# Fitting a nanobody to Tdi1, side chain by side chain

How can a binder cover exposed hydrophobic side chains while satisfying the polar groups between them? That is the problem at this site on a T6SS immunity protein Tdi1 C-terminal domain-containing protein from Blastocatellia, where phenylalanines and isoleucines lie among glutamates, a glutamine and an arginine. Every structure and outcome here is predicted, and none comes from a binding experiment.

Target: MPLDRRLVVSSADLSEVRSALDSWSWLLRDDEWNPLMVSASGDVFLAHESGEIFRLDTGFGNLTRIAGTIAEFETLLENTEQAEDLLLTPVIEELLNSGRSLAPGQCFGFTILPVFREGSYAAANRFPLSALEHVRVTGEIHAQIQGIEDGQQIRLSVVE

Starting nanobody: QVQLVESGGGLVQAGGSLRLSCTASGYTSGIYFMAWYRQAPGKERELVAAINYRSSEIYADSVKGRFTISRDNTKNTVSLQMDSLKPEDTAVYYCNALGLDRPPPPLHVFWGQGTQVTVSS

Computed backbone of the complex, before any changes:
């Protein structure tokens, strides 16, 4: 099935996305990365210099290999169930069906990042903002909490 | 260094209202969000409401429609208007802020000393 264009940030300038990824340099390090797209949920899909495709999860601040080639990635996006998981389609559809919308260049960011136990990926924790600002700010926040094991959350109520 | 100063707590009858206020002083950089948490005796501290740097708001399910968080960006002040108060809202309410101005771990999390809210039946 063709990819629903509402699930991808429209009019994203990939050179500006690359610049916004400077806040993620602590994770991306010295490798060469080329952004391919930003999802409406605020994740960045990246081609590594090896040809492999990764998803940068801006909610938890981690990088996951999702395909060995761009052709494989494109095939994943054509599969309804796989695309729903990669793009968080049910949440985005809930937001759109409630009357929310995204201007060109916007994504649905987080009121409180999901890496915090107080946050979540749910629609109630989402608001529209510039995808560039979203990528930049989430990288800045995760840089301050790097070194936490993958999958762990931070409970703000006990941090002193 | 940042200091959070809370005010506005007190004793109120069920169905009444209170307005809490919290000012962050001494901070010269960005604040990602400010929030109100509460802790009742024998319970864990829980998020009540938060407002982030883009003025996006989130509320605990138990207070939606009754509480309203707001922020005055020029004074780094967050307020919590609490309407239709119930005895189960009785707790110490804490102001919280998360800062973005220092790159090394750990997070820059700041807490107020708390203000008591007591709702009588």
């Amino acid at each position: 099935m063709p990819l629903d264009r509402r699930l991808v940030v429209s009019s994203a300038d990939l050179s500006e996305v690359r610049s916004a990824l400077d806040s993620w340099s602590w994770l991306l390090r010295d490798d060469e990365w080329n952004p391919l797209m930003v999802s409406a949920s605020g994740d960045v899909f990246l081609a590594h210099e090896s040809g492999e495709i990764f998803r940068l999860d801006t909610g938890f601040g981690n990088l996951t290999r999702i395909a060995g080639t761009i052709a494989e990635f494109e095939t994943l996006l054509e599969n309804t169930e796989q695309a729903e998981d990669l793009l968080l389609t049910p949440v985005i559809e809930e937001l759109l069906n409630s009357g929310r919308s995204l201007a060109p260049g916007q994504c649905f960011g987080f009121t409180i990042l999901p890496v915090f136990r107080e946050g979540s990926y749910a629609a109630a924790n989402r608001f529209p903002l510039s995808a560039l600002e979203h990528v930049r700010v989430t990288g800045e926040i995760h840089a301050q909490i790097q070194g936490i094991e993958d999958g762990q959350q931070i409970r703000l109520s006990v941090v002193e | 260094q940042v200091q959070l100063v809370e005010s506005g707590g007190g004793l109120v009858q069920a169905g009444g209202s209170l307005r809490l206020s919290c000012t962050a002083s001494g901070y010269t950089s960005g604040i990602y969000f400010m929030a109100w948490y509460r802790q009742a005796p024998g319970k864990e501290r829980e998020l009540v409401a938060a407002i982030n740097y883009r003025s996006s708001e989130i509320y605990a399910d138990s207070v939606k429609g009754r509480f309203t968080i707001s922020r005055d960006n020029t004074k780094n002040t967050v307020s919590l208007q609490m309407d239709s108060l119930k005895p189960e809202d009785t707790a110490v309410y804490y102001c919280n802020a998360l800062g973005l101005d220092r790159p090394p771990p750990p997070l820059h999390v700041f807490w107020g000393q708390g203000t008591q809210v007591t709702v009588s039946s």

Numbering runs sequentially along each chain, without an antibody scheme. Each mutant is made from and compared with the reference, the best design so far.

## Mutant 1

E57T and P106K leave predicted affinity essentially unchanged, so the start remains the reference. Before and after, position 57 in CDR2 only grazes target Thr111, as position 106 in CDR3 does target Gln144. Nearby, binder Leu107 gains a backbone hydrogen bond, while CDR3 loses some hydrophobic packing.

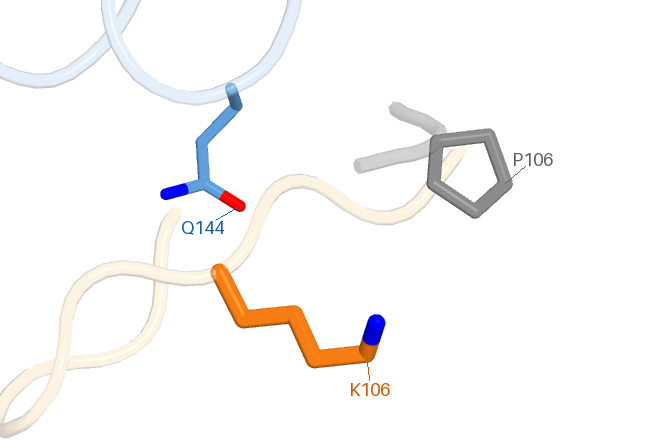
P106K beside target Gln144, with the old binder overlaid on the new pose, the old side chain gray, the new orange and the target blue. Here and below, any dashes link polar atoms that lie close in one sampled model; only those that persist from model to model count as bonds in the text.

## Mutant 2

Predicted affinity falls with R54L, G99Y and P105H. In CDR2, Leu54 trades a salt bridge to target Glu133 for contact with target Leu129. In CDR3, Tyr99 finds no stable partner, and His105 largely loses proline's packing against target Gln144.

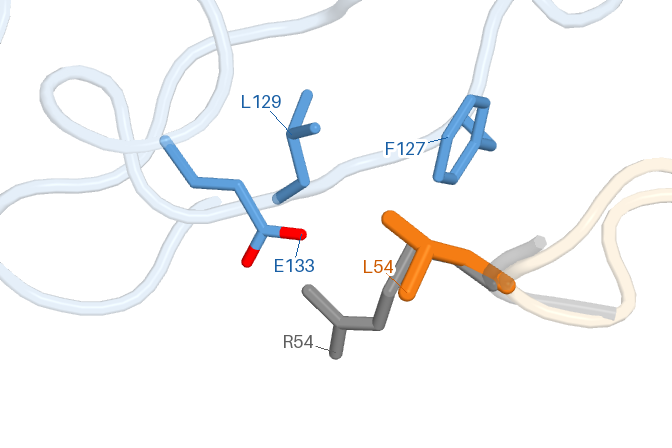
R54L near target Phe127, Leu129 and Glu133.

## Mutant 3

With Y53M and R102E, predicted affinity falls sharply, and no reliable binding mode emerges. Binder Tyr53 normally hydrogen-bonds to Glu133 and rests on Val137 in a target helix, whereas binder Arg102 has no lasting contact. Losing the tyrosine is therefore the likelier cause.

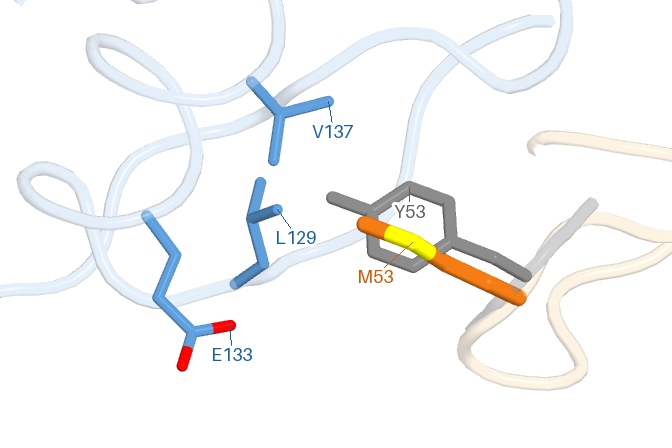
Y53M beside target Leu129, Glu133 and Val137.

## Mutant 4

F33P and L98I bring a steep fall in predicted affinity and an uncertain pose. In the reference, Phe33 of CDR1 meets target Leu156, and Leu98 of CDR3 meets target Phe116. Proline's constrained backbone or isoleucine's β-branch may distort these loops.

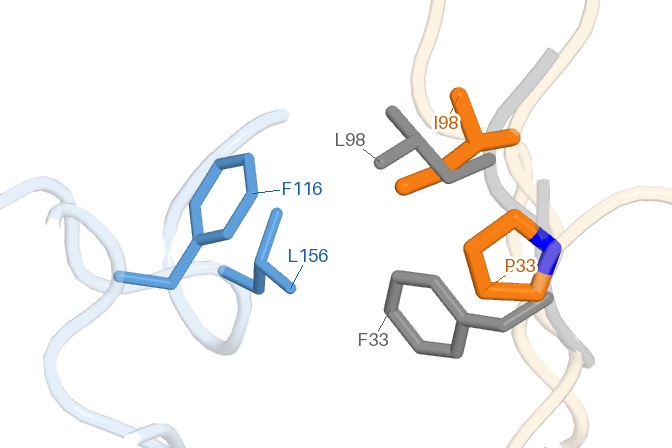
L98I and F33P, overlaid on the reference pose, with target Phe116 and Leu156.

## Mutant 5

With I58L, P105T and V109D, predicted affinity rises, making this the reference. In CDR3, Asp109 leaves target Val159 to pack against target Ile154 and hydrogen-bond to the backbone of neighboring Arg155, which a valine side chain cannot do. That may outweigh the packing that binder Leu58 and Thr105 give up at target Thr111 and Gln144, respectively.

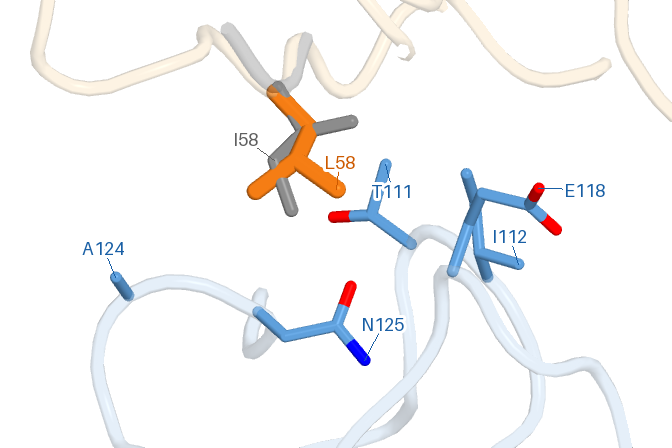
I58L near target Thr111, Ile112 and Asn125.

## Mutant 6

Predicted affinity rises with F33I and S56G, and both are kept. Binder Ile33 holds target Ile112 but releases Leu156, while Gly56 loses serine's hydrogen bond to target Thr111. However, binder Asn52 now bonds to the backbone of target Phe110, and the backbone of binder Glu57 to target Thr111. Smaller side chains may let CDR2 settle closer.

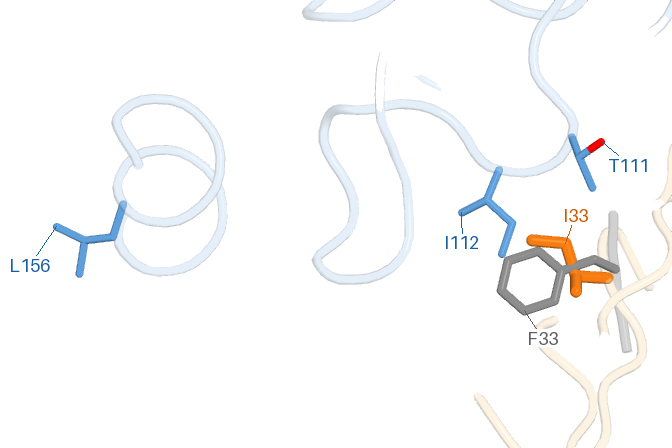
F33I with target Thr111, Ile112 and Leu156.

## Mutant 7

Y53N and D101G make predicted affinity fall far, leaving the pose unresolved. Asparagine is probably too short to replace binder Tyr53 against target Val137. Binder Asp101 only brushes target Gln144, though glycine there could loosen CDR3.

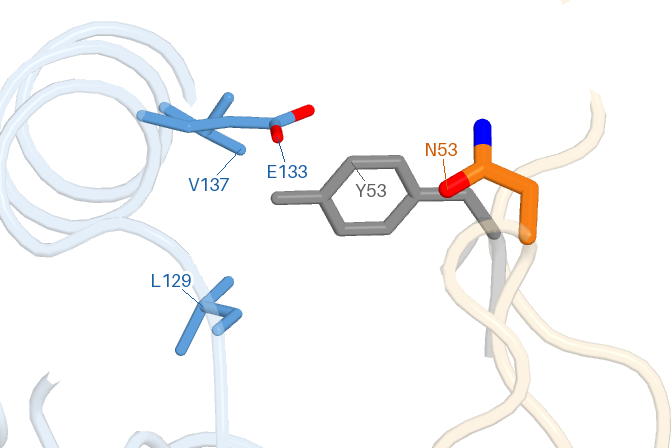
Y53N, placed on the reference pose, near target Leu129, Glu133 and Val137.

## Mutant 8

For Y32R, E57Q and D101G, the fall in predicted affinity is large, with no dependable complex. In the reference, Tyr32 of CDR1 hydrogen-bonds to the backbone of target Leu113 and lies against target Ile141, a setting probably ill suited to arginine's charge. Binder Glu57 bonds through its backbone, which glutamine could also do.

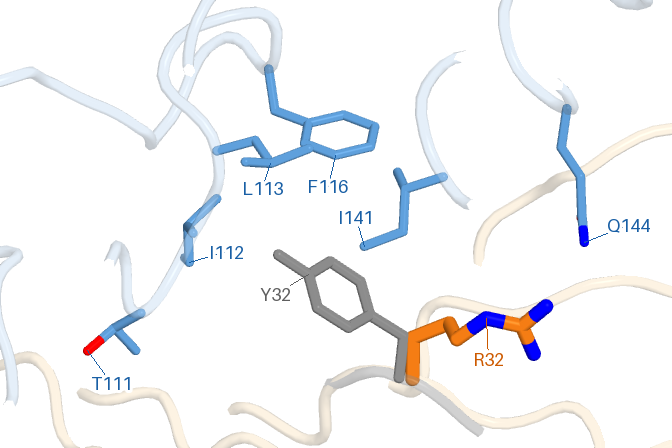
Y32R, overlaid on the reference pose, among target Leu113, Phe116 and Ile141.

## Mutant 9

Combining Y32Q, L100V and L107R makes predicted affinity fall steeply, and the binder cannot be placed reliably. Besides removing the Tyr32 ring, this alters two CDR3 leucines: Leu100 covers target Ile141 and Gln144, and Leu107 covers target Phe116 and Ile148. Shortening one and charging the other could both cost hydrophobic packing.

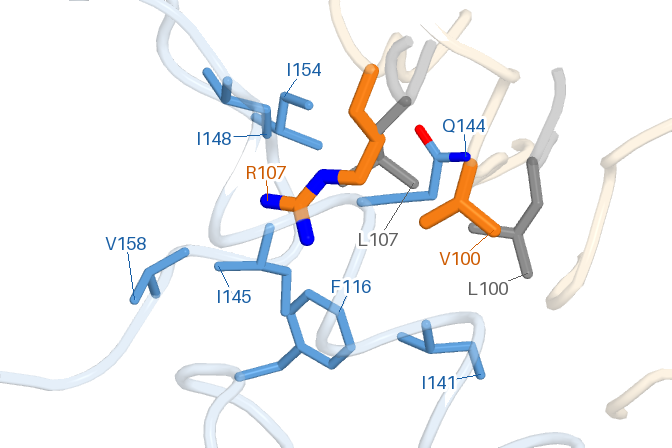
L107R and L100V near target Phe116, Ile141, Gln144 and Ile148.

## Mutant 10

Predicted affinity falls heavily with Y32I, A50L and Y53H, and the pose is doubtful. Both binder tyrosines that face target Ile141 and Val137 are gone. Leucine may also crowd target Ile112, where the binder's small Ala50 already fits.

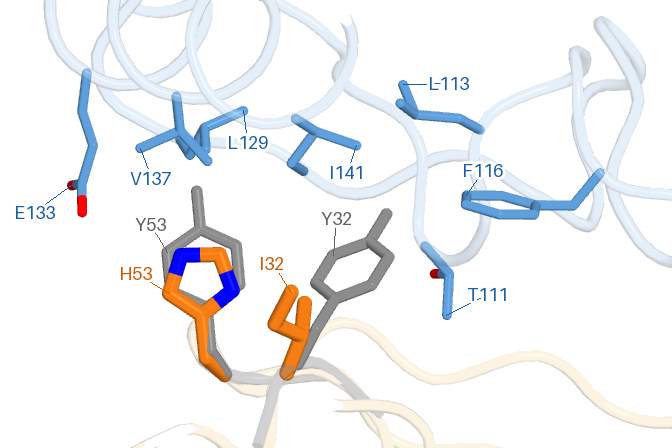
Y32I and Y53H, placed on the reference pose, with target Leu113, Val137 and Ile141.

## Mutant 11

R54A and P106K produce a rise in predicted affinity and join the reference. Binder Ala54 still touches target Phe127 but gives up the salt bridge to Glu133, while binder Tyr53 gains contact with target Leu129. Binder Lys106 stays peripheral, although nearby Pro104 now meets target Gln144. Exposed salt bridges often contribute little, and removing arginine may give the tyrosine room.

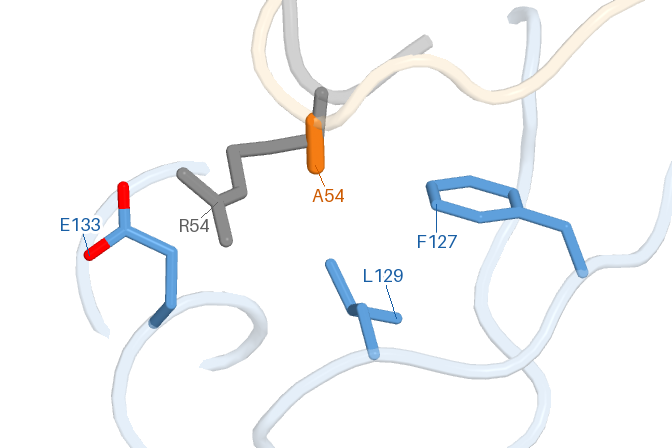
R54A beside target Phe127, Leu129 and Glu133.

## Mutant 12

With L58V, G99R and D101F, predicted affinity falls. Binder Val58 keeps target Thr111, Ile112 and Asn125 as partners, Arg99 remains marginal, and Phe101 retains the backbone hydrogen bond to target Gln144. These contacts do not explain the loss.

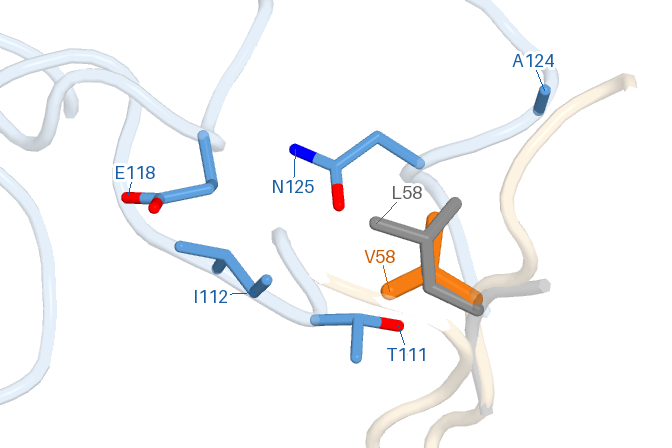
L58V near target Thr111, Ile112 and Asn125.

## Mutant 13

Y32M and Y53D give a large fall in predicted affinity and no trustworthy pose. Methionine cannot reproduce the hydrogen bond from binder Tyr32 to target Leu113. Aspartate replaces a ring lying across target Leu129, Glu133 and Val137, and may repel the glutamate.

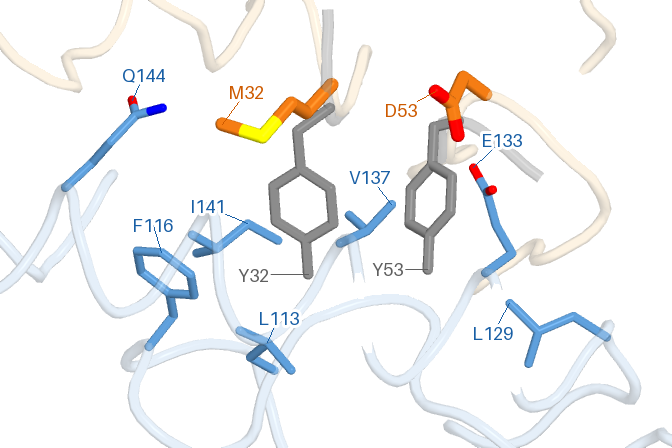
Y53D and Y32M, overlaid on the reference pose, near target Leu113, Glu133, Val137 and Ile141.

## Mutant 14

Predicted affinity falls with I33V, Y53N and A54V. The binder's new valines keep contact with target Ile112 and Phe127, but Asn53 holds none of tyrosine's partners. The pose shifts, and CDR3 loses a hydrogen bond to target Gln144 and a salt bridge to target Glu140, suggesting that the ring helps orient the nanobody.

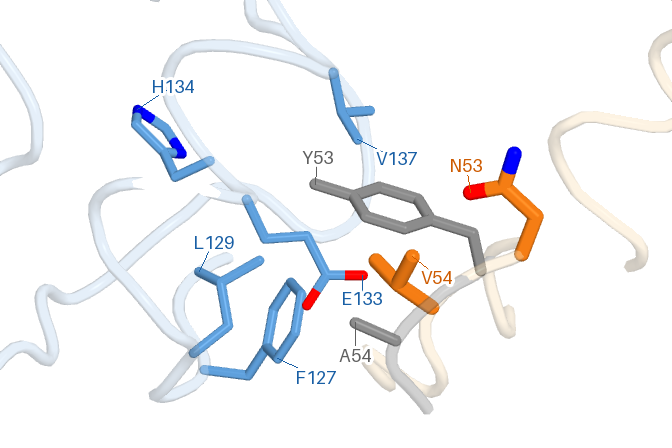
A54V and Y53N with target Phe127, Leu129, Glu133 and Val137.

## Mutant 15

A54W and L58M lead to a fall in predicted affinity. Binder Met58 keeps leucine's contacts. Trp54 spreads from target Phe127 onto Leu129, Glu133 and Val137, even hydrogen-bonding to the glutamate, but binder Tyr53 loses those same partners. Tryptophan appears to displace a better-suited neighbor.

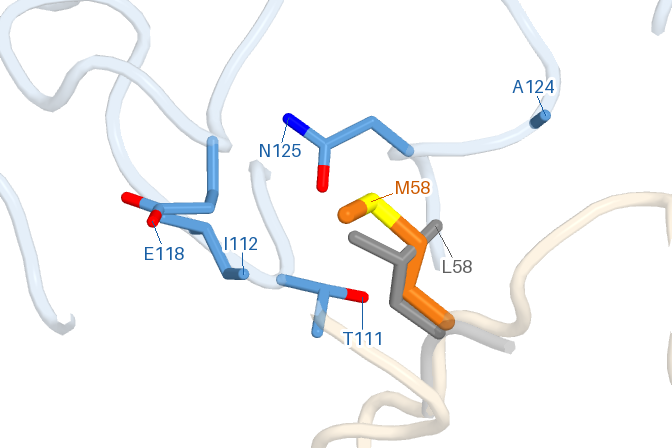
L58M beside target Thr111, Ile112 and Asn125.

## Mutant 16

With S55G, D101L and P104A, predicted affinity rises, and the mutant becomes the reference. Binder Leu101 exchanges a backbone hydrogen bond to target Gln144 for packing against target Ile141, taking over from Leu100. Binder Gly55 and Ala104 only skim the target, while Tyr32 gains packing against target Leu113 and Val137. Leucine plausibly suits this hydrophobic helix face better than aspartate, though its effect is not isolated.

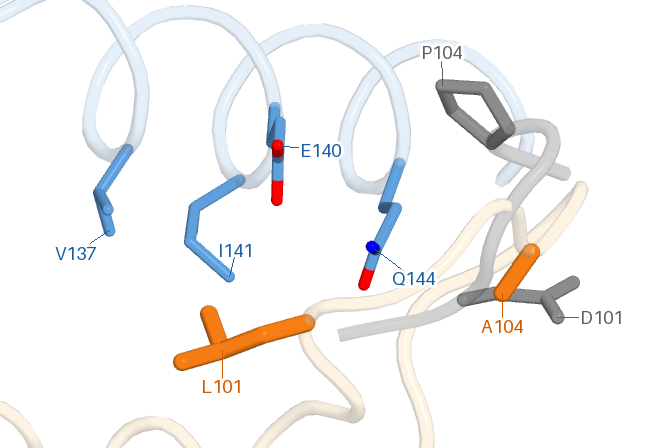
D101L and P104A near target Ile141 and Gln144, with the old binder overlaid on the new pose.

## Mutant 17

Y53S and G55S make predicted affinity fall sharply, leaving no clear binding mode. Binder Gly55 hardly reaches target Phe127, and earlier references tolerate serine there. The likelier cause is removing the Tyr53 ring from target Leu129, Glu133 and Val137.

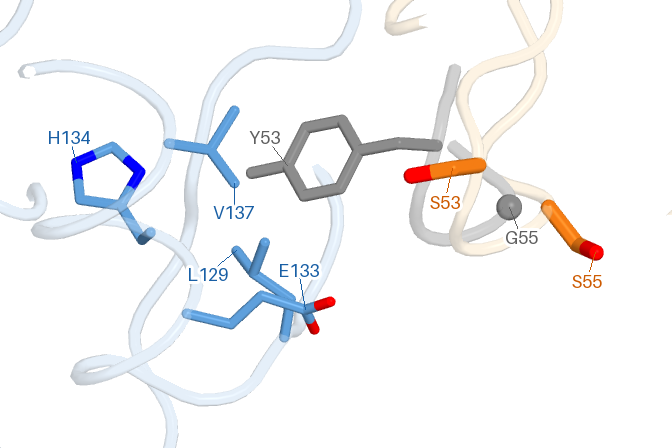
Y53S and G55S, placed on the reference pose, beside target Leu129, Glu133 and Val137.

## The final design

Mutant 16 is the best overall, with a confidently modelled interface and predicted affinity far above the start. It carries F33I, R54A, S55G, S56G, I58L, D101L, P104A, P105T, P106K and V109D.

Final nanobody: QVQLVESGGGLVQAGGSLRLSCTASGYTSGIYIMAWYRQAPGKERELVAAINYAGGELYADSVKGRFTISRDNTKNTVSLQMDSLKPEDTAVYYCNALGLLRPATKLHDFWGQGTQVTVSS

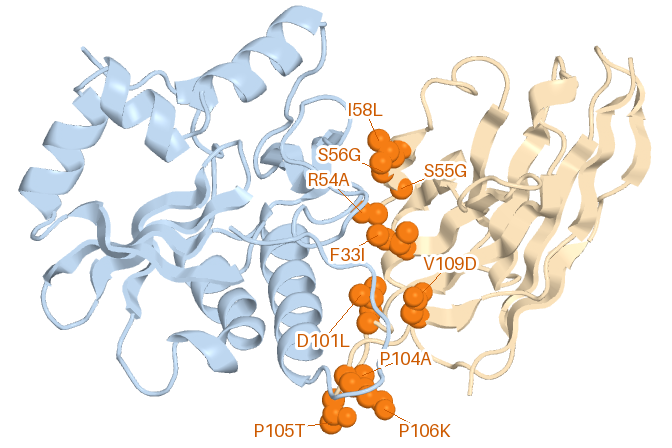
The final complex, with the target pale blue, the binder pale orange and side chains that differ from the start as orange spheres.

## What this target wants

The predictions favor tyrosines at binder positions 32 and 53. Tyr32 combines a hydrogen bond to the target's Leu113 backbone with packing against Val137 and Ile141, while Tyr53 covers target Leu129, Glu133 and Val137. Predicted affinity falls whenever either is replaced, although always alongside other substitutions.

Around them, the favored designs use aliphatic side chains: binder Ile33, Ala50 and Leu58 on target Ile112, binder Leu98 and Leu107 on target Phe116, and binder Leu101 on target Ile141. Small residues at 54 to 56 appear to suit CDR2. Polar groups have defined partners, with binder Asn52 bonding to the target backbone, and binder Tyr37, Asn96 and Asp109 engaging target Arg155.

The predictions disfavor mutants that put bulk at position 54, proline at 33, or charge at 32, 53 or 107. They favor a binder that covers the hydrophobic patches while leaving both tyrosines room to reach the target.